Researcher: The target is a PTS EIIB type-4 domain-containing protein from Eubacteriales: MSIIHVRIDDRLVHGQVAMIWTNVLSATRIMVVDDEASKSDIKKMSLKLATPNGVSLSVLTIEAASKRIHEGVYEGQRVLLVIKSPENLLRLIKYGVDITEANLGNLTAKDGLHHFSNTIIMNDEQVNVCKQLRKLDVKLTMQVLPTDDASEVII

The starting design is a 69-residue minibinder: SPFMRFLPKDKQAEYKRIQSSSRNSEEAFRKARDAYDKGKITYDELLIFLVLISEFFQVDLDDAEPYLQ

Predicted complex (target, then binder):
């Protein structure tokens, strides 16, 4: 498996946080898994501009990402997988992608009542999806910087 | 914005003229599209202009979509 880290971020690839994570992880590729972004020239350009120099970018639907991962297209690479929501991560796992850990990088649900940190605020639906992920043995963490200790999400 | 480096220097100047002459995102988007229609910038440069405008005026990227049609 070429996926070295999974990040949930409702901004997808954003700012200095993406640069820090790719640098510390020595990621060679960012794989954005998002059906909407994969169909939008402007969103793909925005993601390209936010991707650090020397790092390749893939913007793929959930189905296409599953297919390429199963086909071993990225074997030998260090892939940072980025996905906008716990629901989309669950959908990716249901396509047969083996994911055992994910970091909650940024979730700021507008109607969110569940505050886990300043950057992790979830609504009931998102909490329920996170419970489903835990039942599938997916470890959910909160970690601001790659060099920090990770906090496990208690749900 | 660090994204300016993705434009050639003459296109950086063009972007700055559009940004400084525009009172809001809609005016800037329209001027960027006009520059593309007149052949002053390529399609990829239009996309970069629209991203830069959205960032500067702090509006959603979806607001730029009508100017790509």
């Amino acid at each position: 498996m070429s996926i070295i880290h999974v990040r949930i971020d409702d901004r997808l690839v954003h700012g200095q946080v993406a640069m820090i994570w790719t640098n510390v992880l020595s990621a060679t590729r960012i794989m954005v898994v998002d059906d909407e972004a994969s169909k939008s020239d402007i969103k793909k350009m925005s993601l390209k501009l936010a991707t650090p120099n020397g790092v390749s970018l893939s913007v793929l639907t959930i189905e296409a990402a599953s297919k390429r991962i199963h086909e071993g297209v990225y074997e030998g690479q260090r892939v940072l997988l980025v996905i906008k929501s716990p629901e989309n991560l669950l959908r990716l796992i249901k396509y047969g992608v083996d994911i055992t850990e994910a970091n909650l990088g940024n979730l700021t649900a507008k109607d969110g009542l569940h505050h886990f940190s300043n950057t992790i605020i979830m609504n009931d639906e998102q909490v329920n999806v996170c419970k489903q992920l835990r039942k599938l043995d997916v470890k959910l963490t909160m970690q601001v910087l790659p060099t920090d200790d990770a906090s496990e999400v208690i749900i | 914005s660090p994204f300016m480096r993705f434009l050639p220097k003459d296109k950086q100047a063009e972007y700055k003229r559009i940004q400084s002459s525009s009172r809001n995102s809609e005016e800037a988007f329209r001027k960027a599209r006009d520059a593309y229609d007149k052949g002053k910038i390529t399609y990829d440069e239009l996309l970069i202009f629209l991203v830069l405008i959205s960032e500067f005026f702090q509006v959603d990227l979806d607001d730029a979509e009508p100017y790509l049609q």

Where do they meet?

Modeller: At a helical stretch of the target, with hydrophobic Ile42, Met45 and Leu49 beside charged Asp41 and Lys43. The binder covers it with helices 1, 4 and 5. All structures and binding outcomes here are computed, not measured.

Researcher: Binder Leu47, in helix 4, rests against target Asp41, Ile42 and Met45. What does Leu47→Ile do?

Modeller: Computed binding goes down sharply, and no reliable pose emerges. Isoleucine branches closer to the backbone, so it probably fits this spot poorly despite being equally hydrophobic.

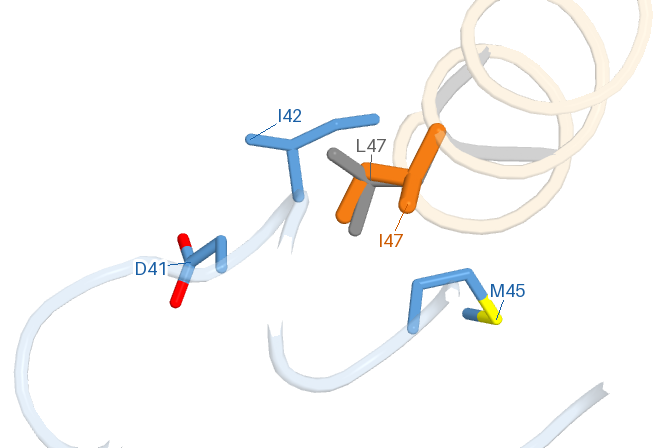
Leu47→Ile overlaid on the parent's pose by target Asp41, Ile42 and Met45, with the old side chain gray, the new orange and the target blue. These views use one predicted model apiece and draw its polar contacts as dashes; the discussion ignores those that don't recur across predictions.

Researcher: And Leu68→Ile, where the binder's helix 5 touches target Ile42?

Modeller: Predicted binding is essentially unchanged, so the parent stays. Ile68 keeps the contact, suggesting looser demands on shape here.

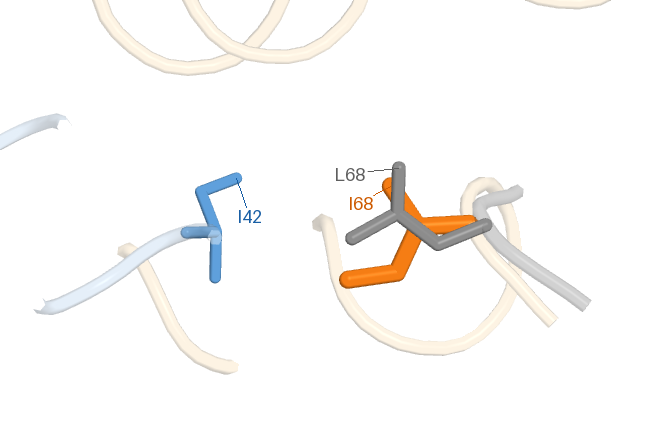
Leu68→Ile beside target Ile42.

Researcher: Binder Asp62, in helix 5, forms a salt bridge with target Lys43. What about Asp62→Glu?

Modeller: The replacement is computed to be neutral and is not kept. The bridge disappears, as does binder Val51's contact with target Ile42, so this charge pair seems dispensable.

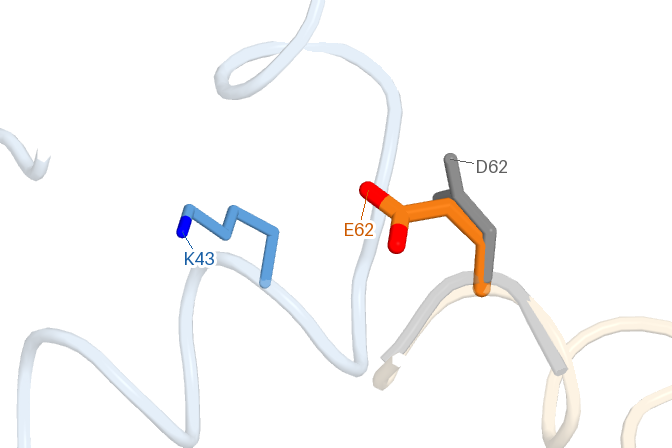
Asp62→Glu near target Lys43.

Researcher: How does Glu14→Ala fare? That binder residue, in helix 2, has no lasting target contact.

Modeller: It is computed to be favorable, and the variant becomes the parent. Ala14 makes no steady contact either, so the interface offers no explanation. Alanine may simply support the helix.

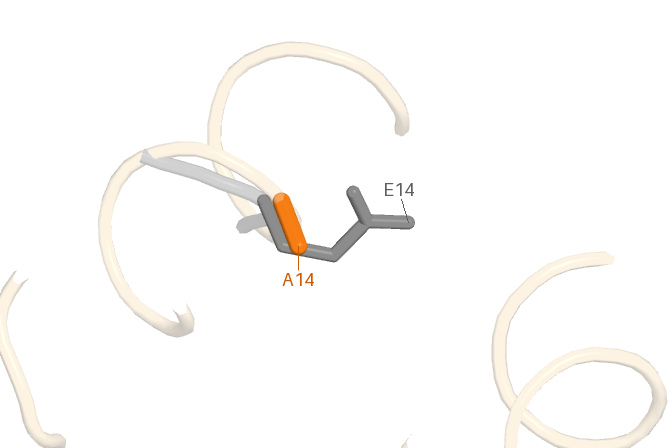
Glu14→Ala, with no target residue close enough to draw.

Researcher: Binder Ile48, in helix 4, lies against target Met45. What comes of Ile48→Ser?

Modeller: The variant is expected to be a weaker binder. Ser48 only grazes target Met45 and Leu49. Binder Val51 gains contact with Met45, and binder Leu61 with target Lys43, but that apparently cannot make up for the lost hydrophobic bulk.

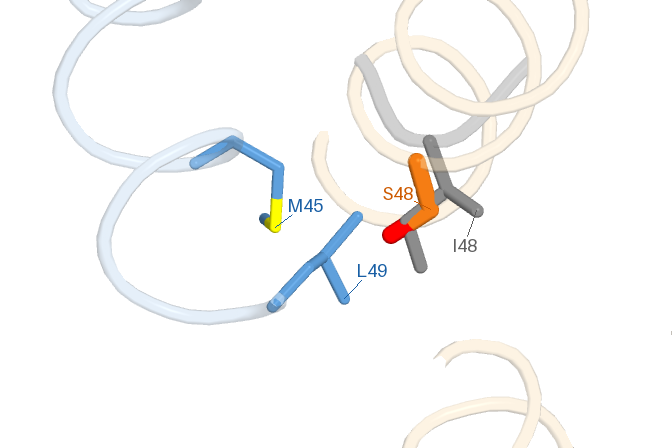
Ile48→Ser by target Met45 and Leu49.

Researcher: Suppose Leu61→Phe and Asp62→Glu come together in helix 5, where the old residues meet target Ile42 and Lys43, respectively?

Modeller: The pair is predicted to destabilize the complex greatly, leaving its geometry uncertain. Glu62 alone was tolerated in an earlier parent, so suspicion falls on the bulky ring, though this variant doesn't isolate it.

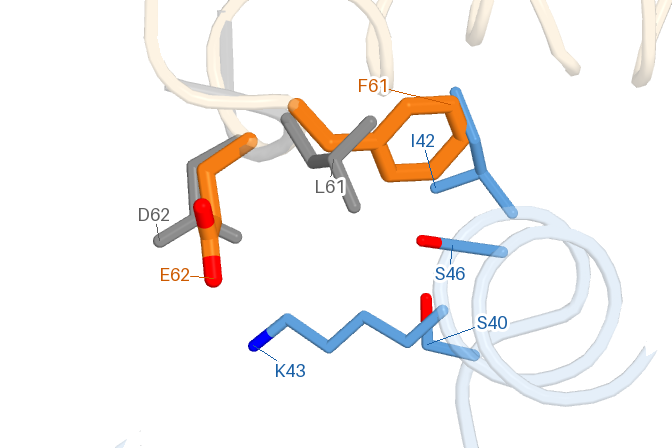
Leu61→Phe and Asp62→Glu overlaid on the parent's pose, with target Ser40, Ile42, Lys43 and Ser46.

Researcher: In helix 4, binder Tyr43 touches and hydrogen-bonds to target Asp41, while binder Val51 meets target Ile42, Ser46 and Leu49. What about Tyr43→Pro with Val51→Glu?

Modeller: Together they are computed to be highly unfavorable, with no dependable pose. Proline removes the hydrogen bond and can strain a helix, while glutamate brings charge to a largely hydrophobic patch. Either could be responsible.

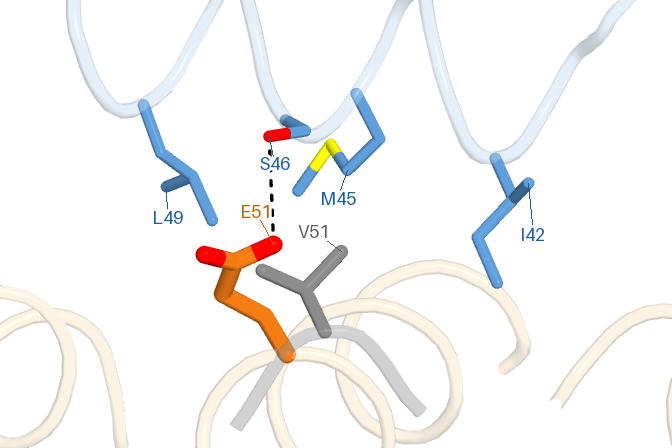
Val51→Glu with target Ile42, Met45, Ser46 and Leu49.

Researcher: And Tyr43→Phe alone, at that same contact with target Asp41?

Modeller: Computed binding falls steeply, and the binder can't be placed with confidence. Only the hydroxyl is removed, which suggests that its hydrogen bond to the carboxylate anchors the complex.

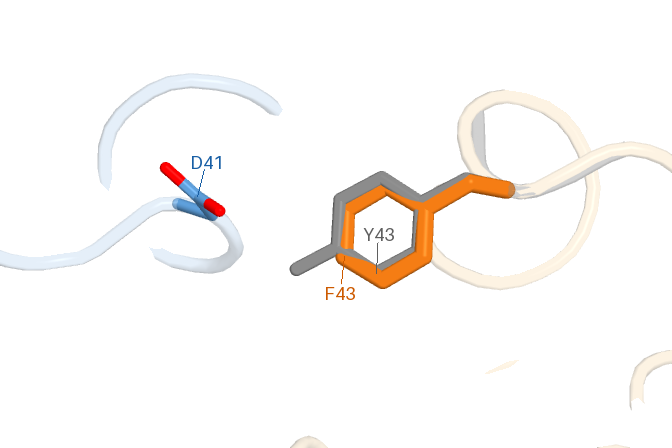
Tyr43→Phe overlaid on the parent's pose beside target Asp41.

Researcher: Binder Pro2, in helix 1, has no steady target contact, and Asp62 pairs with target Lys43. How do Pro2→Ser and Asp62→Ser do together?

Modeller: They are predicted to stabilize the complex, and both enter the parent. Neither serine holds a target contact, so the gain is unexplained and can't be assigned to either. Again the salt bridge looks unnecessary.

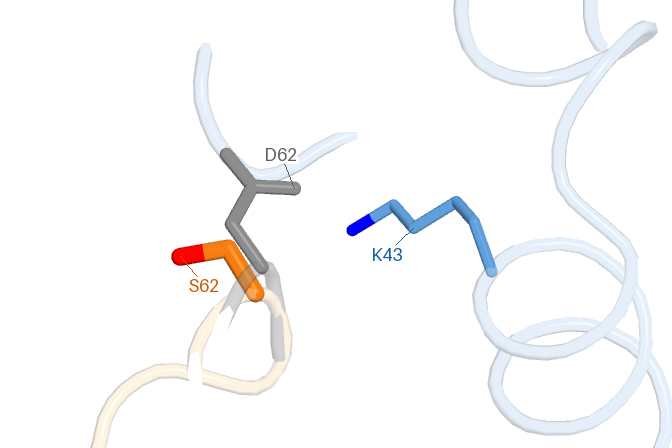
Asp62→Ser near target Lys43.

Researcher: What about Tyr43→Asn with Glu65→Tyr? Binder Tyr43 bonds to target Asp41, and Glu65, in helix 5, hydrogen-bonds to target Ser40 and touches Ile42.

Modeller: This variant is expected to be a far weaker binder, with no trustworthy pose. Asparagine may be too short to reach Asp41, and the new ring may crowd the target, but their effects can't be separated.

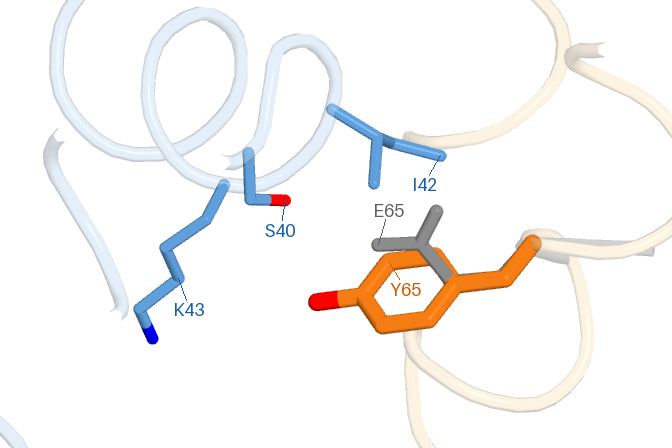
Glu65→Tyr overlaid on the parent's pose, with target Ser40, Ile42 and Lys43.

Researcher: Binder Leu61 now nestles against target Ile42 and Lys43. What does Leu61→Phe do by itself?

Modeller: It is computed to be strongly unfavorable, and no convincing pose remains. The ring alone is enough for that, probably because it is too broad and rigid for the space.

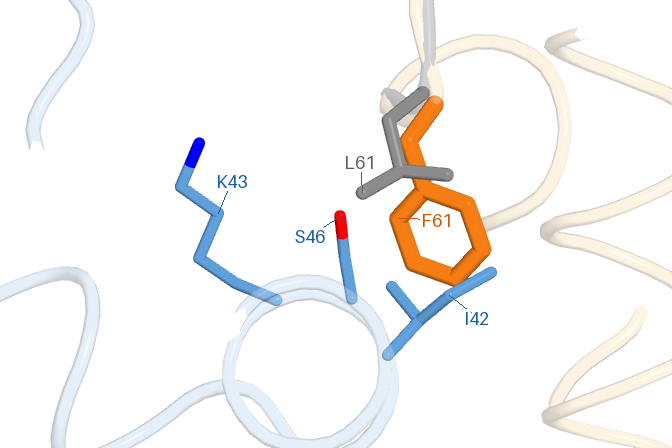
Leu61→Phe overlaid on the parent's pose, with target Ile42, Lys43 and Ser46.

Researcher: And Leu61→Trp, against the same two target residues?

Modeller: Computed binding again drops a long way, with the placement unresolved. Both aromatic replacements point to a size limit here.

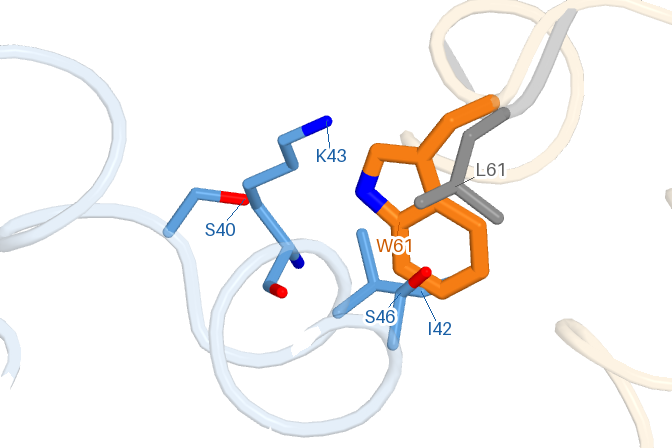
Leu61→Trp overlaid on the parent's pose, with target Ser40, Ile42, Lys43 and Ser46.

Researcher: Binder Leu52, in helix 4, has no persistent target contact. What happens with Leu52→Phe?

Modeller: Computed binding goes up, making this the new parent. Phe52 brushes target Leu49, while binder Phe3 loses contact with target Ala50 and binder Tyr43 no longer lies snugly against target Asp41. The ring may fill out the hydrophobic patch's edge, though so light a touch is a thin explanation.

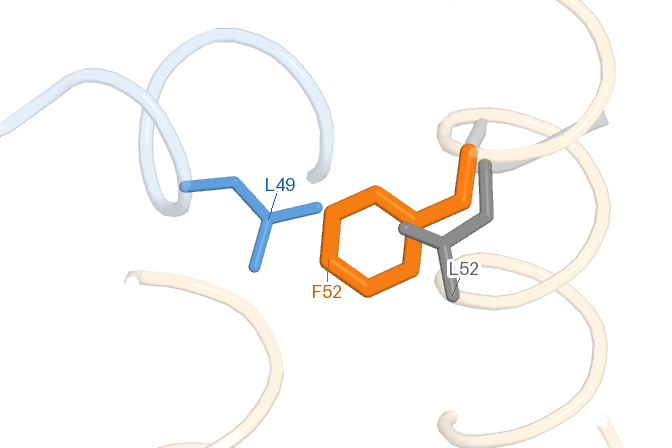
Leu52→Phe near target Leu49.

Researcher: Binder Asp44, also in helix 4, leans on target Met45. How about Asp44→Trp?

Modeller: That is predicted to destabilize the complex. Trp44 only skims Met45, and binder Val51 trades target Ile42 for Met45. The large ring may disturb the fit without adding useful contact.

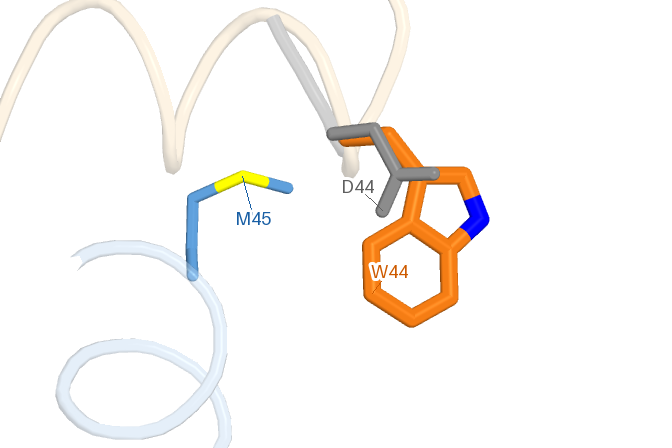
Asp44→Trp beside target Met45.

Researcher: In helix 1, binder Phe6 covers target Lys48 and Leu49. What does Phe6→Val give?

Modeller: About the same computed binding, so the parent stands. Val6 keeps Leu49 but loses Lys48, and binder Val51 loses target Ile42. A smaller hydrophobic group seems sufficient.

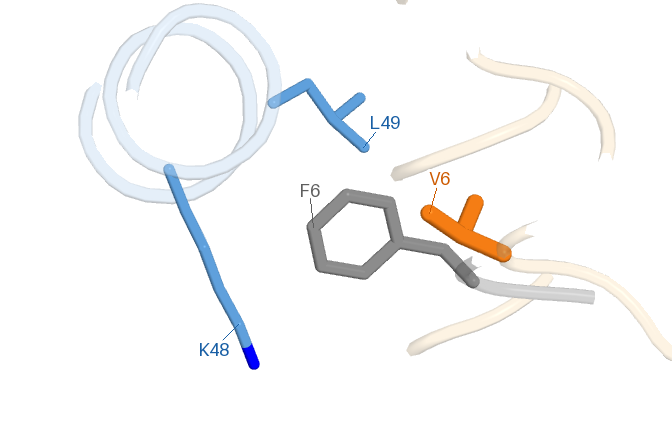
Phe6→Val with target Lys48 and Leu49.

Researcher: In this parent, binder Glu65 makes only glancing contact with target Ser40 and Ile42. What about Glu65→Ser?

Modeller: The variant is expected to bind much more weakly. Ser65 has no steady contact, the pose shifts, and binder Val51 loses target Ile42. Glutamate may help orient the binder, although its faint contacts don't account for so large an effect.

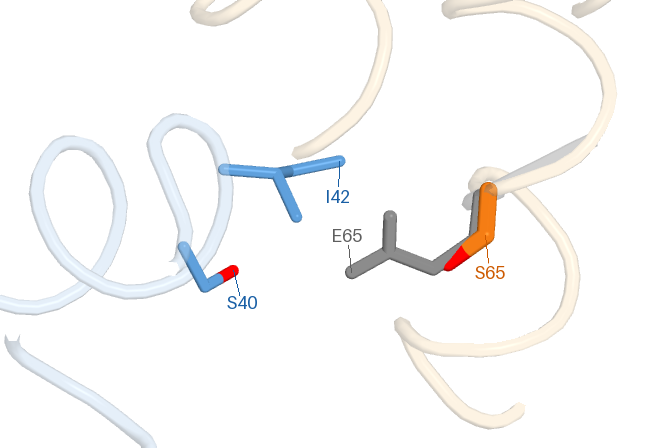
Glu65→Ser near target Ser40 and Ile42.

Researcher: And Leu68→Val, where the binder touches target Ile42?

Modeller: Predicted binding holds level, and the parent is retained. Val68 still reaches Ile42, and binder Tyr43 settles against target Asp41 again. As with isoleucine, a different aliphatic shape appears to serve.

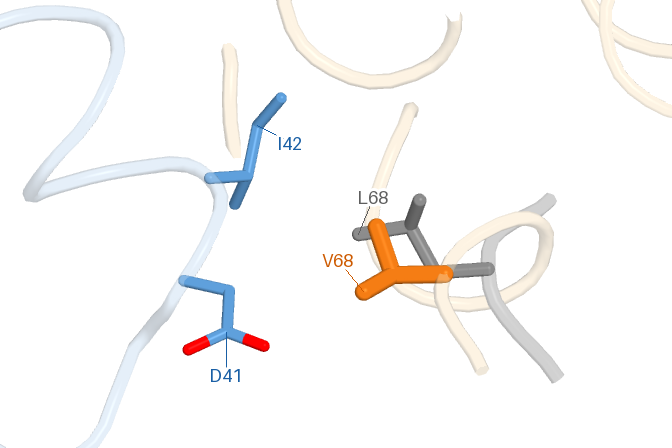
Leu68→Val with target Asp41 and Ile42.

Researcher: Which design comes out best overall?

Modeller: The one carrying Pro2→Ser, Glu14→Ala, Leu52→Phe and Asp62→Ser: SSFMRFLPKDKQAAYKRIQSSSRNSEEAFRKARDAYDKGKITYDELLIFLVFISEFFQVDLSDAEPYLQ

It is expected to be a far stronger binder than the start, and its interface is predicted with confidence. Binder Arg5, though never replaced, now hydrogen-bonds to target Asn53 and the backbone of target Thr51.

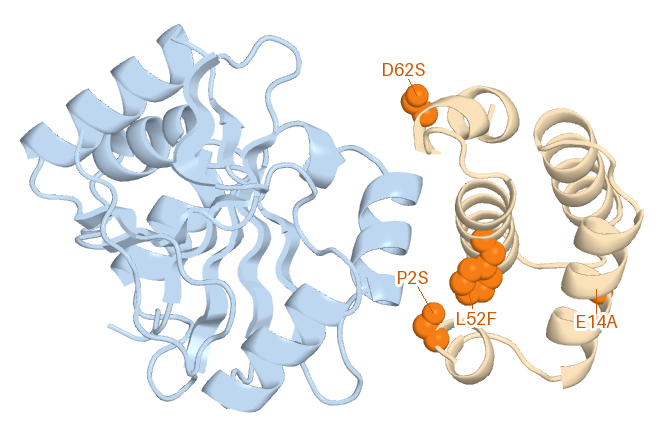
The final complex, target pale blue and binder pale orange, with side chains that differ from the start as orange spheres.

Researcher: So what does this target want from a binder?

Modeller: The predictions favor a closely fitted aliphatic surface over target Ile42, Met45 and Leu49, built from binder Leu47, Ile48, Leu50, Val51 and Leu61, although Leu50 was never varied and Val51 only in a pair. They also favor binder Tyr43, with its hydroxyl for target Asp41, and keeping binder Glu65.

Binder positions 6 and 68 accept smaller hydrophobic side chains, and the salt bridge to target Lys43 is optional. The predicted gains come from the rim or beyond it: Phe52, Ala14, and Ser2 with Ser62. In the binder, the predictions argue against isoleucine at 47, serine at 48 or 65, losing the hydroxyl at 43, tryptophan at 44 and aromatic rings at 61.